# Antibody mutations against a SnoaL-like protein

The target is a SnoaL-like domain-containing protein from a Syntrophomonadaceae bacterium.

Target sequence: MGNEKRENLIIKLAMNFDNDLESKNLEKLPAYFSDDCQIELLGRTLKGREGIGEWLAWLFDNYDELRFVIINVIVKGNILFEEYAFSAVTSDGTKIQSRQAEVIEFDQCNKIRNLRLYFDRIDFAGNLLQHSVSKQEAATIK

Starting antibody Fv, numbered sequentially along each chain: VH: EVQLQQSGAELVKPGASVKLSCTASGFTFEMGSYHWVKQRPEKGLEWIGRISTMPLGTKYDPKFQDKATITADTSSNTAYLQLSSLTSEDTAVYYCAGREFTPFRYWGQGTTLTVSS VL: DIQMTQSPASLSASVGETVTITCRASGNIYYFLAWYQQKQGKSPQLLVYNAKRLKDGVPSRFSGSGSGTQYSLKINSLQPEDFGSYYCQHTLITPFTFGGGTKLEIK

Structure prediction before any mutation:
């Protein structure tokens, strides 16, 4: 498979992975990852199939609905960079919107070996930030 | 290092309300959750509910949905459990537990609630 | 809502024996199962998460296993400090219900 063909396959795998996250397909999701995989977010590293399980349980406990809208995808070799608009609804009906980026490294079998997720934590502060900061105080903070 | 410190024992009358607290120290739960667990004498553990702090959100076992209210103050790293319309069935030890990714890695020492006339 | 059926409710064993405690979930929990130990007068403590991962510091004589709806905690070569109560809990989707518990007593 040529380099361009592999890169197209990697893009397709990433899109399928996002779809399976949106549908909460717990039976398929672990199969996207290598046995020695890592997921990095918020200064934490979650390792192997158990780490994937911890991440998925956290994600699905917090959000009843979630969706990924791809903005940009760039692939070079075995590394995919993607930017997307994340939206979700929490169990109490709060709507979350976050612009996020992720870096995915694939192994020789096109399994995810490393997934690094980047986002602004304040996107998830919601009503807590609004209640603690006045309009005048918010203007002076920036 | 991470510790969950719970408020002291309570003795209250039937029909009253009580508010128990649980304060985290050692780090802040930014993407984690506080969980409340009930244990009556000679009974097992019952999960009451949890509050996530970022985003803020609650979930309850249906058995406790009309009994319990869970809130949090993220500026003080404190979660609260309010119990209303107290009866003798509410006499128990109440634990708070913390979850970041690993289930219930951190537990508070428990708060004994006695409902007595 | 998923219910956890834990057995046995009580168990007597001698130091040095091997015991097994089981939990059955009323639906598939995809290995999202935790085990806790509670010593008399103390808070519960996490032993095993995701069915078979030991929390750091837990002795290797403890092992968890299972998948789907059937899970077990095995304690090899019981030590005096292992006596107490044990609980399973599913940890995927709320409510995060516990099993009924197993009281492990010295014979």

Every structure and binding effect described here is computed rather than measured.

## Variant 1

Q: What does heavy-chain R99Y, in CDR-H3, do to binding?

A: It is predicted to diminish binding. Arg99 only grazes target Ala57, and the tyrosine variant cannot be placed reliably, so contacts leave the cause unclear. The parent sequence stands.

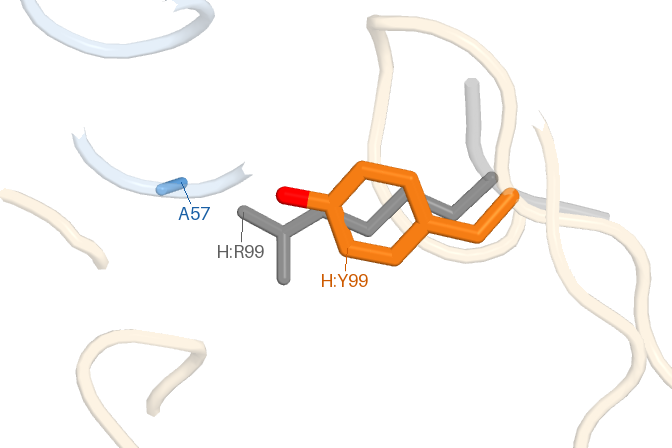
Heavy-chain R99Y near target Ala57, with the old side chain gray, the new one orange and target residues blue. Dashes in these pictures mark polar contacts in a single prediction; only those that persist from model to model count as bonds in the text.

## Variant 2

Q: How does heavy-chain M31A, in CDR-H1, fare?

A: Expected affinity hardly changes, and the mutation is dropped. Alanine gives up methionine's packing against target Leu42 and Trp58 but keeps the backbone hydrogen bond to Trp58. New hydrogen bonds to target Glu54 and Asn127 may compensate.

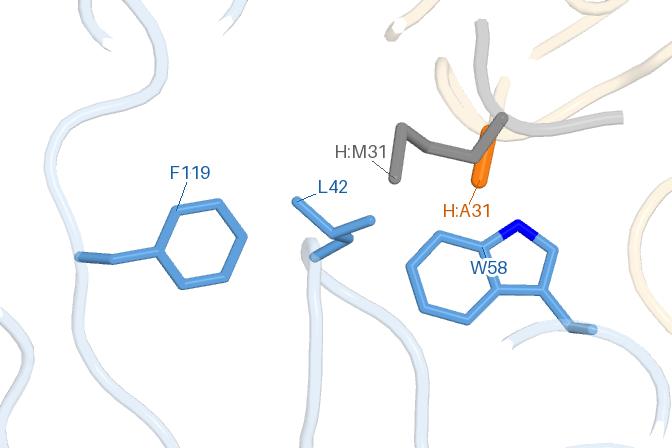
Heavy-chain M31A beside target Leu42, Trp58 and Phe119.

## Variant 3

Q: What follows from heavy-chain F101Y in CDR-H3?

A: The mutation is expected to reduce affinity and is discarded. Phe101 nestles against target Arg44, Leu46 and Trp58. An added hydroxyl may be costly to bury there, though the variant's pose is too uncertain to tell.

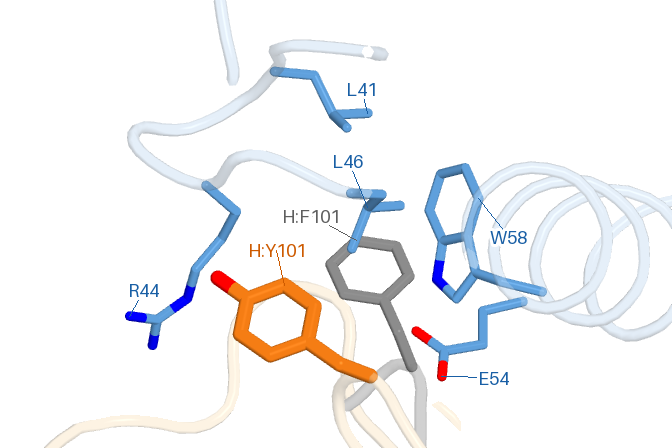
Heavy-chain F101Y, overlaid on the parent's pose, with target Arg44, Leu46 and Trp58.

## Variant 4

Q: What happens when heavy-chain M31D joins S52Q, in CDR-H2?

A: Together they are predicted to diminish binding, and neither is kept. Aspartate could bring charge against nonpolar target Leu42 and Trp58, while glutamine enlarges a serine that skims target Asn62. No dependable pose emerges, and either mutation could be responsible.

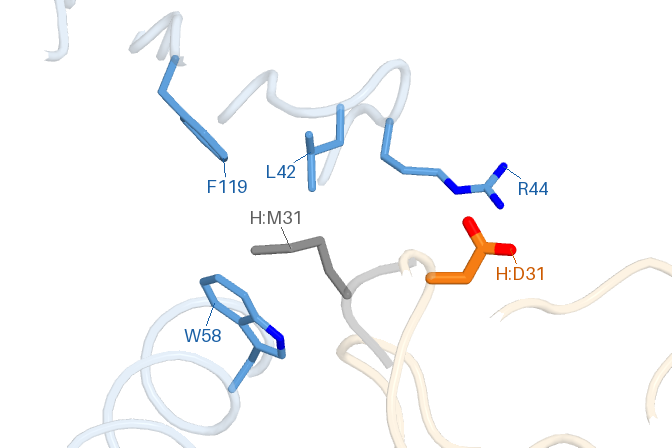
Heavy-chain M31D, overlaid on the parent's pose, with target Leu42 and Trp58.

## Variant 5

Q: How does heavy-chain M31F perform with G57S, in CDR-H2?

A: The pair is predicted to boost binding greatly and enters the parent sequence. Phe31 preserves methionine's contacts and also reaches target Arg121 and Phe124. Ser57 brushes target Thr90, Ser91 and Asp92, where glycine brushed only Asp92. Fuller surface coverage may help, but neither mutation can be credited alone.

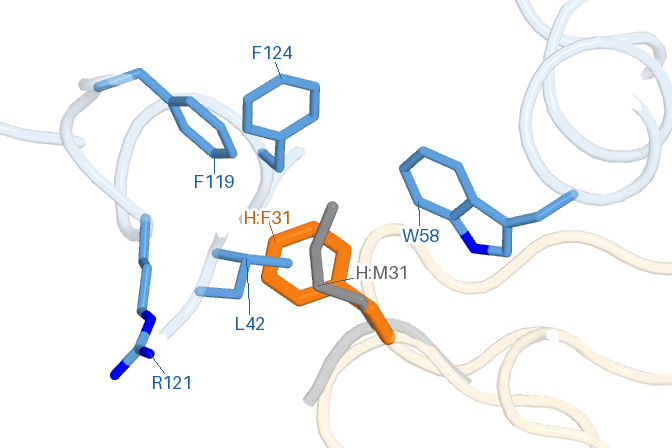
Heavy-chain M31F among target Leu42, Trp58, Arg121 and Phe124.

## Variant 6

Q: What is the effect of heavy-chain S52N?

A: Predicted binding diminishes, so serine stays. Asn52 gains a hydrogen bond to target Asn62, but heavy-chain Lys59 loses its bond to the backbone of target Asp61. A larger side chain may disturb this polar cluster.

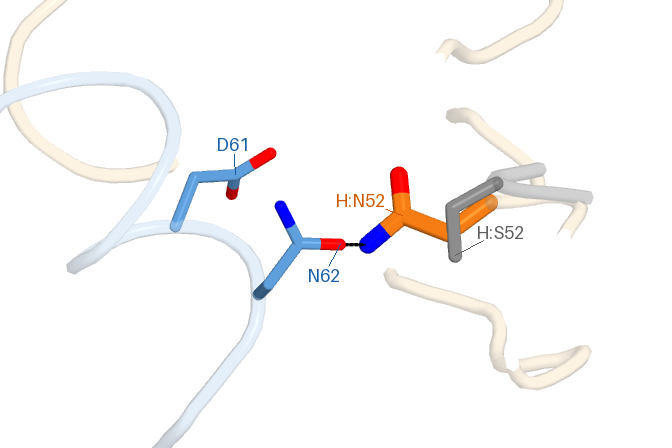
Heavy-chain S52N beside target Asp61 and Asn62.

## Variant 7

Q: What comes of combining heavy-chain E30D (CDR-H1) and M54L (CDR-H2) with light-chain T94S (CDR-L3)?

A: The trio is expected to enhance affinity and is carried forward. Asp30 retains the salt bridge to target Arg121. Leu54 rests against target Arg121 and Phe124, where methionine met Phe124 and Ala125. Ser94 forms backbone and side-chain hydrogen bonds to target Asp61, which threonine only grazed. These bonds plausibly contribute, though the mutations act together here.

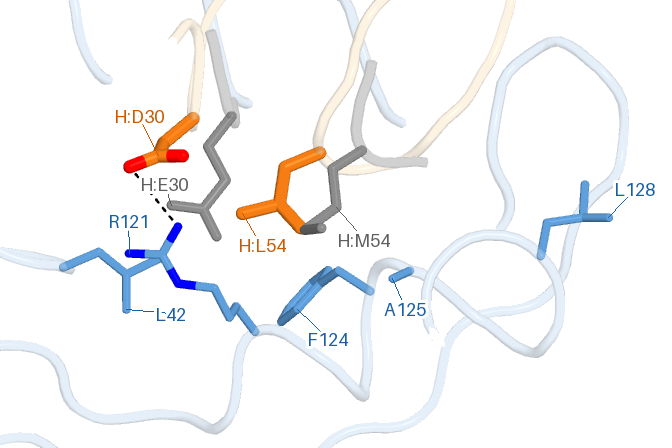
Heavy-chain M54L and E30D near target Arg121, Phe124 and Ala125.

## Variant 8

Q: How does heavy-chain T102I (CDR-H3) fare with light-chain Y30F (CDR-L1)?

A: Predicted binding is about level, leaving the parent sequence unchanged. Ile102 forfeits threonine's hydrogen bond to target Glu54, while Phe30 lies against target Leu26 and Glu27 as tyrosine does. Neither hydroxyl appears essential.

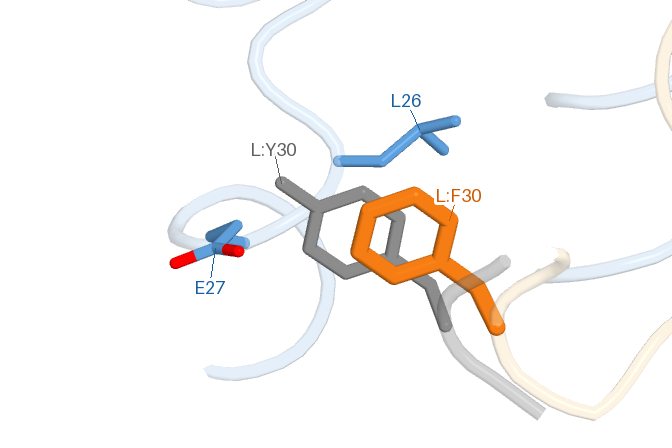
Light-chain Y30F beside target Leu26 and Glu27.

## Variant 9

Q: What do heavy-chain S52T and L54Q do alongside light-chain Y30H?

A: They are expected to reduce affinity and are set aside. Thr52 loses the hydrogen bond that serine now makes to target Asn62, and polar Gln54 loosens the packing against target Arg121 and Phe124. His30 adds a hydrogen bond to target Glu27, apparently too little to compensate. The individual effects remain unresolved.

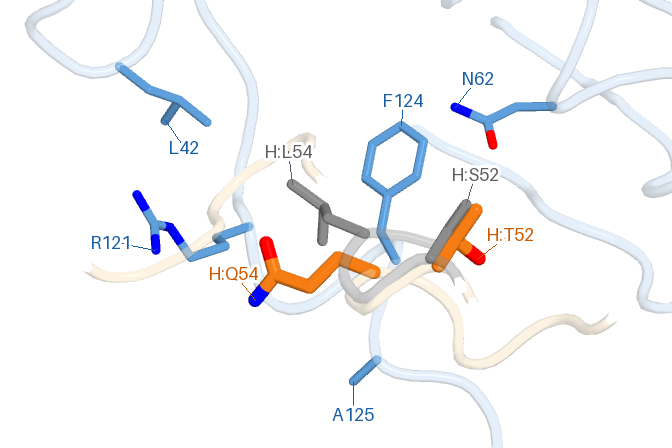
Heavy-chain L54Q and S52T near target Asn62, Arg121 and Phe124.

## Variant 10

Q: What happens when heavy-chain F31M restores the original residue?

A: Little change in affinity is expected, and phenylalanine remains. Both residues contact target Leu41, Leu42 and Trp58 and make the backbone hydrogen bond to Trp58. The ring is therefore dispensable here, and may not explain the gain in variant 5.

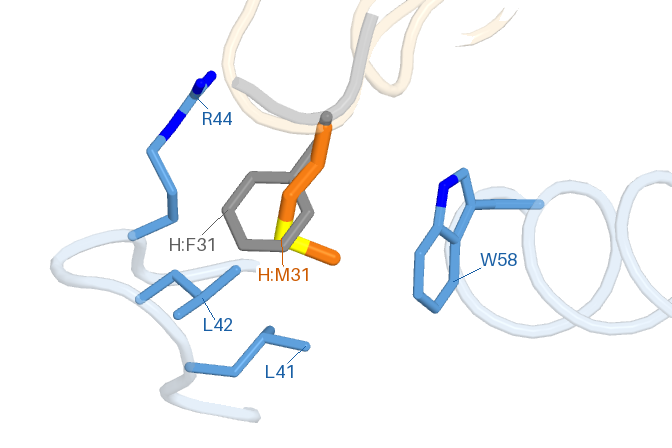
Heavy-chain F31M among target Leu41, Leu42 and Trp58.

## Variant 11

Q: How does binding respond to heavy-chain R50Y in CDR-H2?

A: The mutation is predicted to diminish binding sharply and is rejected. Tyrosine still hydrogen-bonds to target Asp61 but, being neutral, cannot replace arginine's salt bridge. Heavy-chain Phe31 also loses its backbone bond to target Trp58. Charge pairing with Asp61 seems important.

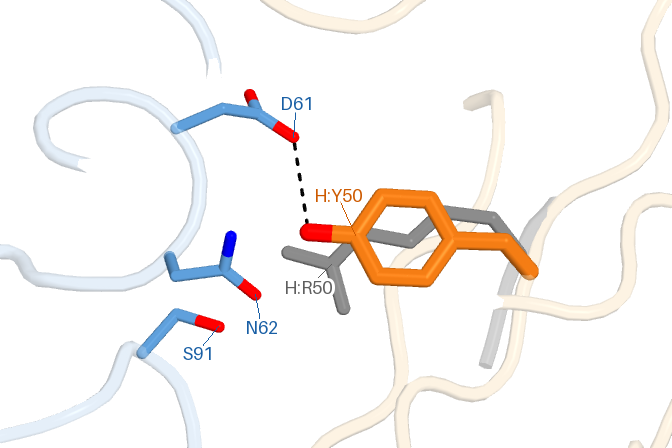
Heavy-chain R50Y near target Asp61, Asn62 and Ser91.

## Variant 12

Q: What does light-chain S94V do?

A: A large reduction in affinity is expected, so serine is retained. Valine lacks a hydroxyl, and the hydrogen bonds to target Asp61 vanish, along with neighboring packing against target Ala57 and Phe60. Threonine also scarcely reached Asp61, suggesting that branched side chains fit poorly.

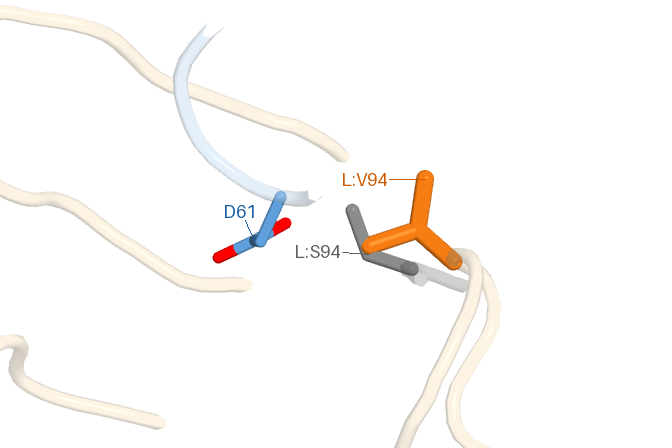
Light-chain S94V beside target Asp61.

## Variant 13

Q: What is the result of light-chain F96M in CDR-L3?

A: Predicted affinity holds roughly steady, and the mutation is not adopted. Methionine leans against target Asp61 just as phenylalanine does, so nonpolar bulk seems sufficient.

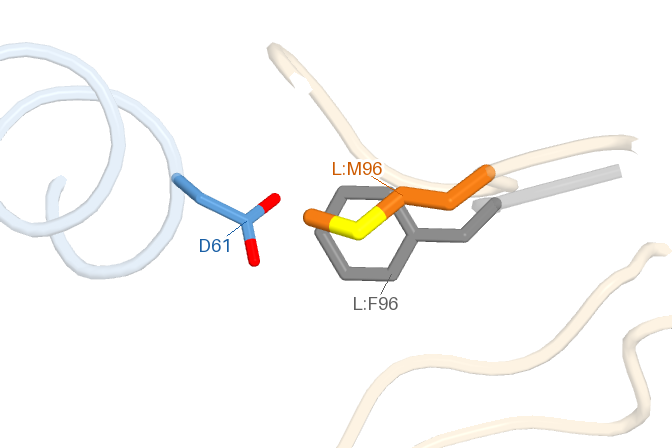
Light-chain F96M beside target Asp61.

## Variant 14

Q: How does heavy-chain T102G fare?

A: It is predicted to boost binding and joins the parent sequence. Glycine surrenders the hydrogen bond to target Glu54, but light-chain Asn50 gains bonds to target Glu50 and Glu54, and light-chain Tyr30 to Glu27. Removing the side chain may let the light chain settle closer, which bulky isoleucine would not allow.

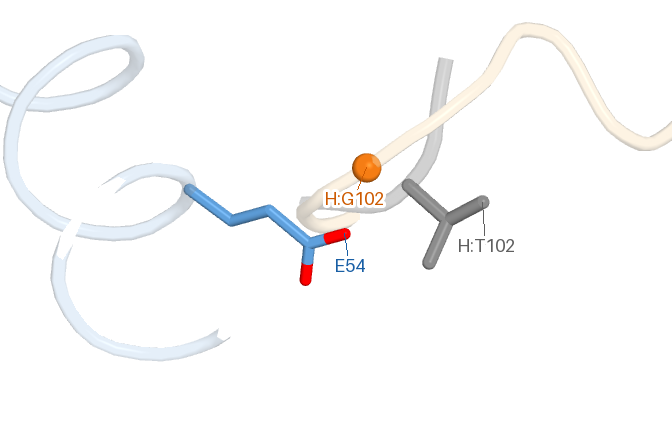
Heavy-chain T102G beside target Glu54.

## Variant 15

Q: What follows from heavy-chain P103A in CDR-H3?

A: It is expected to reduce affinity severely, so proline stays. Neither residue steadily contacts the target, yet heavy-chain Phe101 leaves target Trp55 and Trp58, and heavy-chain Phe31 leaves Phe119. Proline's rigidity probably holds the loop in shape; a new salt bridge from heavy-chain Arg99 to target Glu54 does not make up the loss.

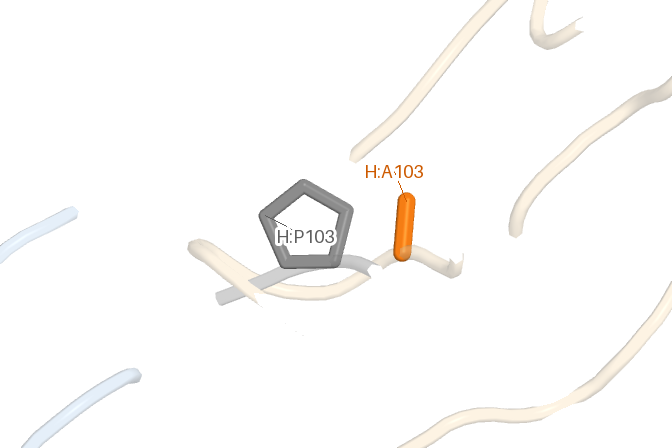
Heavy-chain P103A, with no target residue close enough to draw.

## Variant 16

Q: What does light-chain I93N, in CDR-L3, change?

A: Binding is predicted to stay much the same, and isoleucine is kept. Asparagine abandons target Phe60 and merely skims Asp61. A salt bridge gained between heavy-chain Lys59 and target Asp61 may offset the lost packing.

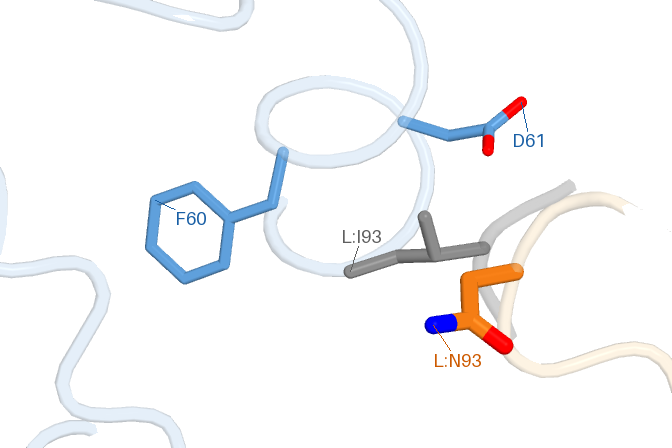
Light-chain I93N near target Phe60 and Asp61.

## Variant 17

Q: How do light-chain F32I (CDR-L1) and R53A (CDR-L2) perform together?

A: Expected affinity is reduced, and both are dropped. Isoleucine hardly reaches target Gly53 and Ala57, a flat helical patch that phenylalanine covers, and alanine removes the salt bridge to target Glu50. Either loss could account for the result.

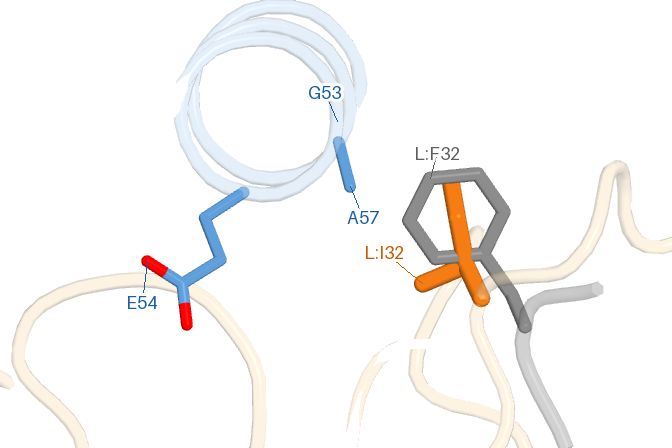
Light-chain F32I near target Gly53, Glu54 and Ala57.

## What the predictions favor

The best design is variant 14, carrying heavy-chain E30D, M31F, M54L, G57S and T102G with light-chain T94S. Its modelled interface is confident, and it is predicted to bind far more strongly than the starting antibody.

Final sequence: VH: EVQLQQSGAELVKPGASVKLSCTASGFTFDFGSYHWVKQRPEKGLEWIGRISTLPLSTKYDPKFQDKATITADTSSNTAYLQLSSLTSEDTAVYYCAGREFGPFRYWGQGTTLTVSS VL: DIQMTQSPASLSASVGETVTITCRASGNIYYFLAWYQQKQGKSPQLLVYNAKRLKDGVPSRFSGSGSGTQYSLKINSLQPEDFGSYYCQHTLISPFTFGGGTKLEIK

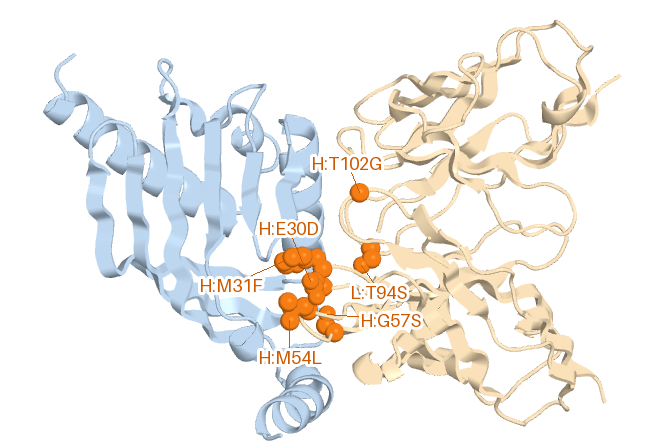
The final complex, with the target pale blue, the antibody pale orange and mutated side chains as orange spheres.

Around target Asp61, the predictions favor positive charge at heavy-chain 50 and a small hydroxyl side chain at light-chain 94. Beside target Asn62, they favor serine at heavy-chain 52.

The target's nonpolar surface around Leu42, Leu46, Trp55 and Trp58 suits heavy-chain Phe101, apparently positioned by Pro103, and phenylalanine or methionine at heavy-chain 31. Glycine is preferred at heavy-chain 102, near target Glu54.

With less direct support, the models favor heavy-chain Leu54 against target Phe124, light-chain Phe32 over Gly53 and Ala57, and complementary charges: heavy-chain Asp30 and Glu100 for the target's arginines, and light-chain Arg53 for Glu50. Light-chain 30, 93 and 96 appear more tolerant.

The predictions argue against tyrosine at heavy-chain 50, 99 or 101, larger residues at heavy-chain 52, valine at light-chain 94, and replacing heavy-chain Pro103 with alanine.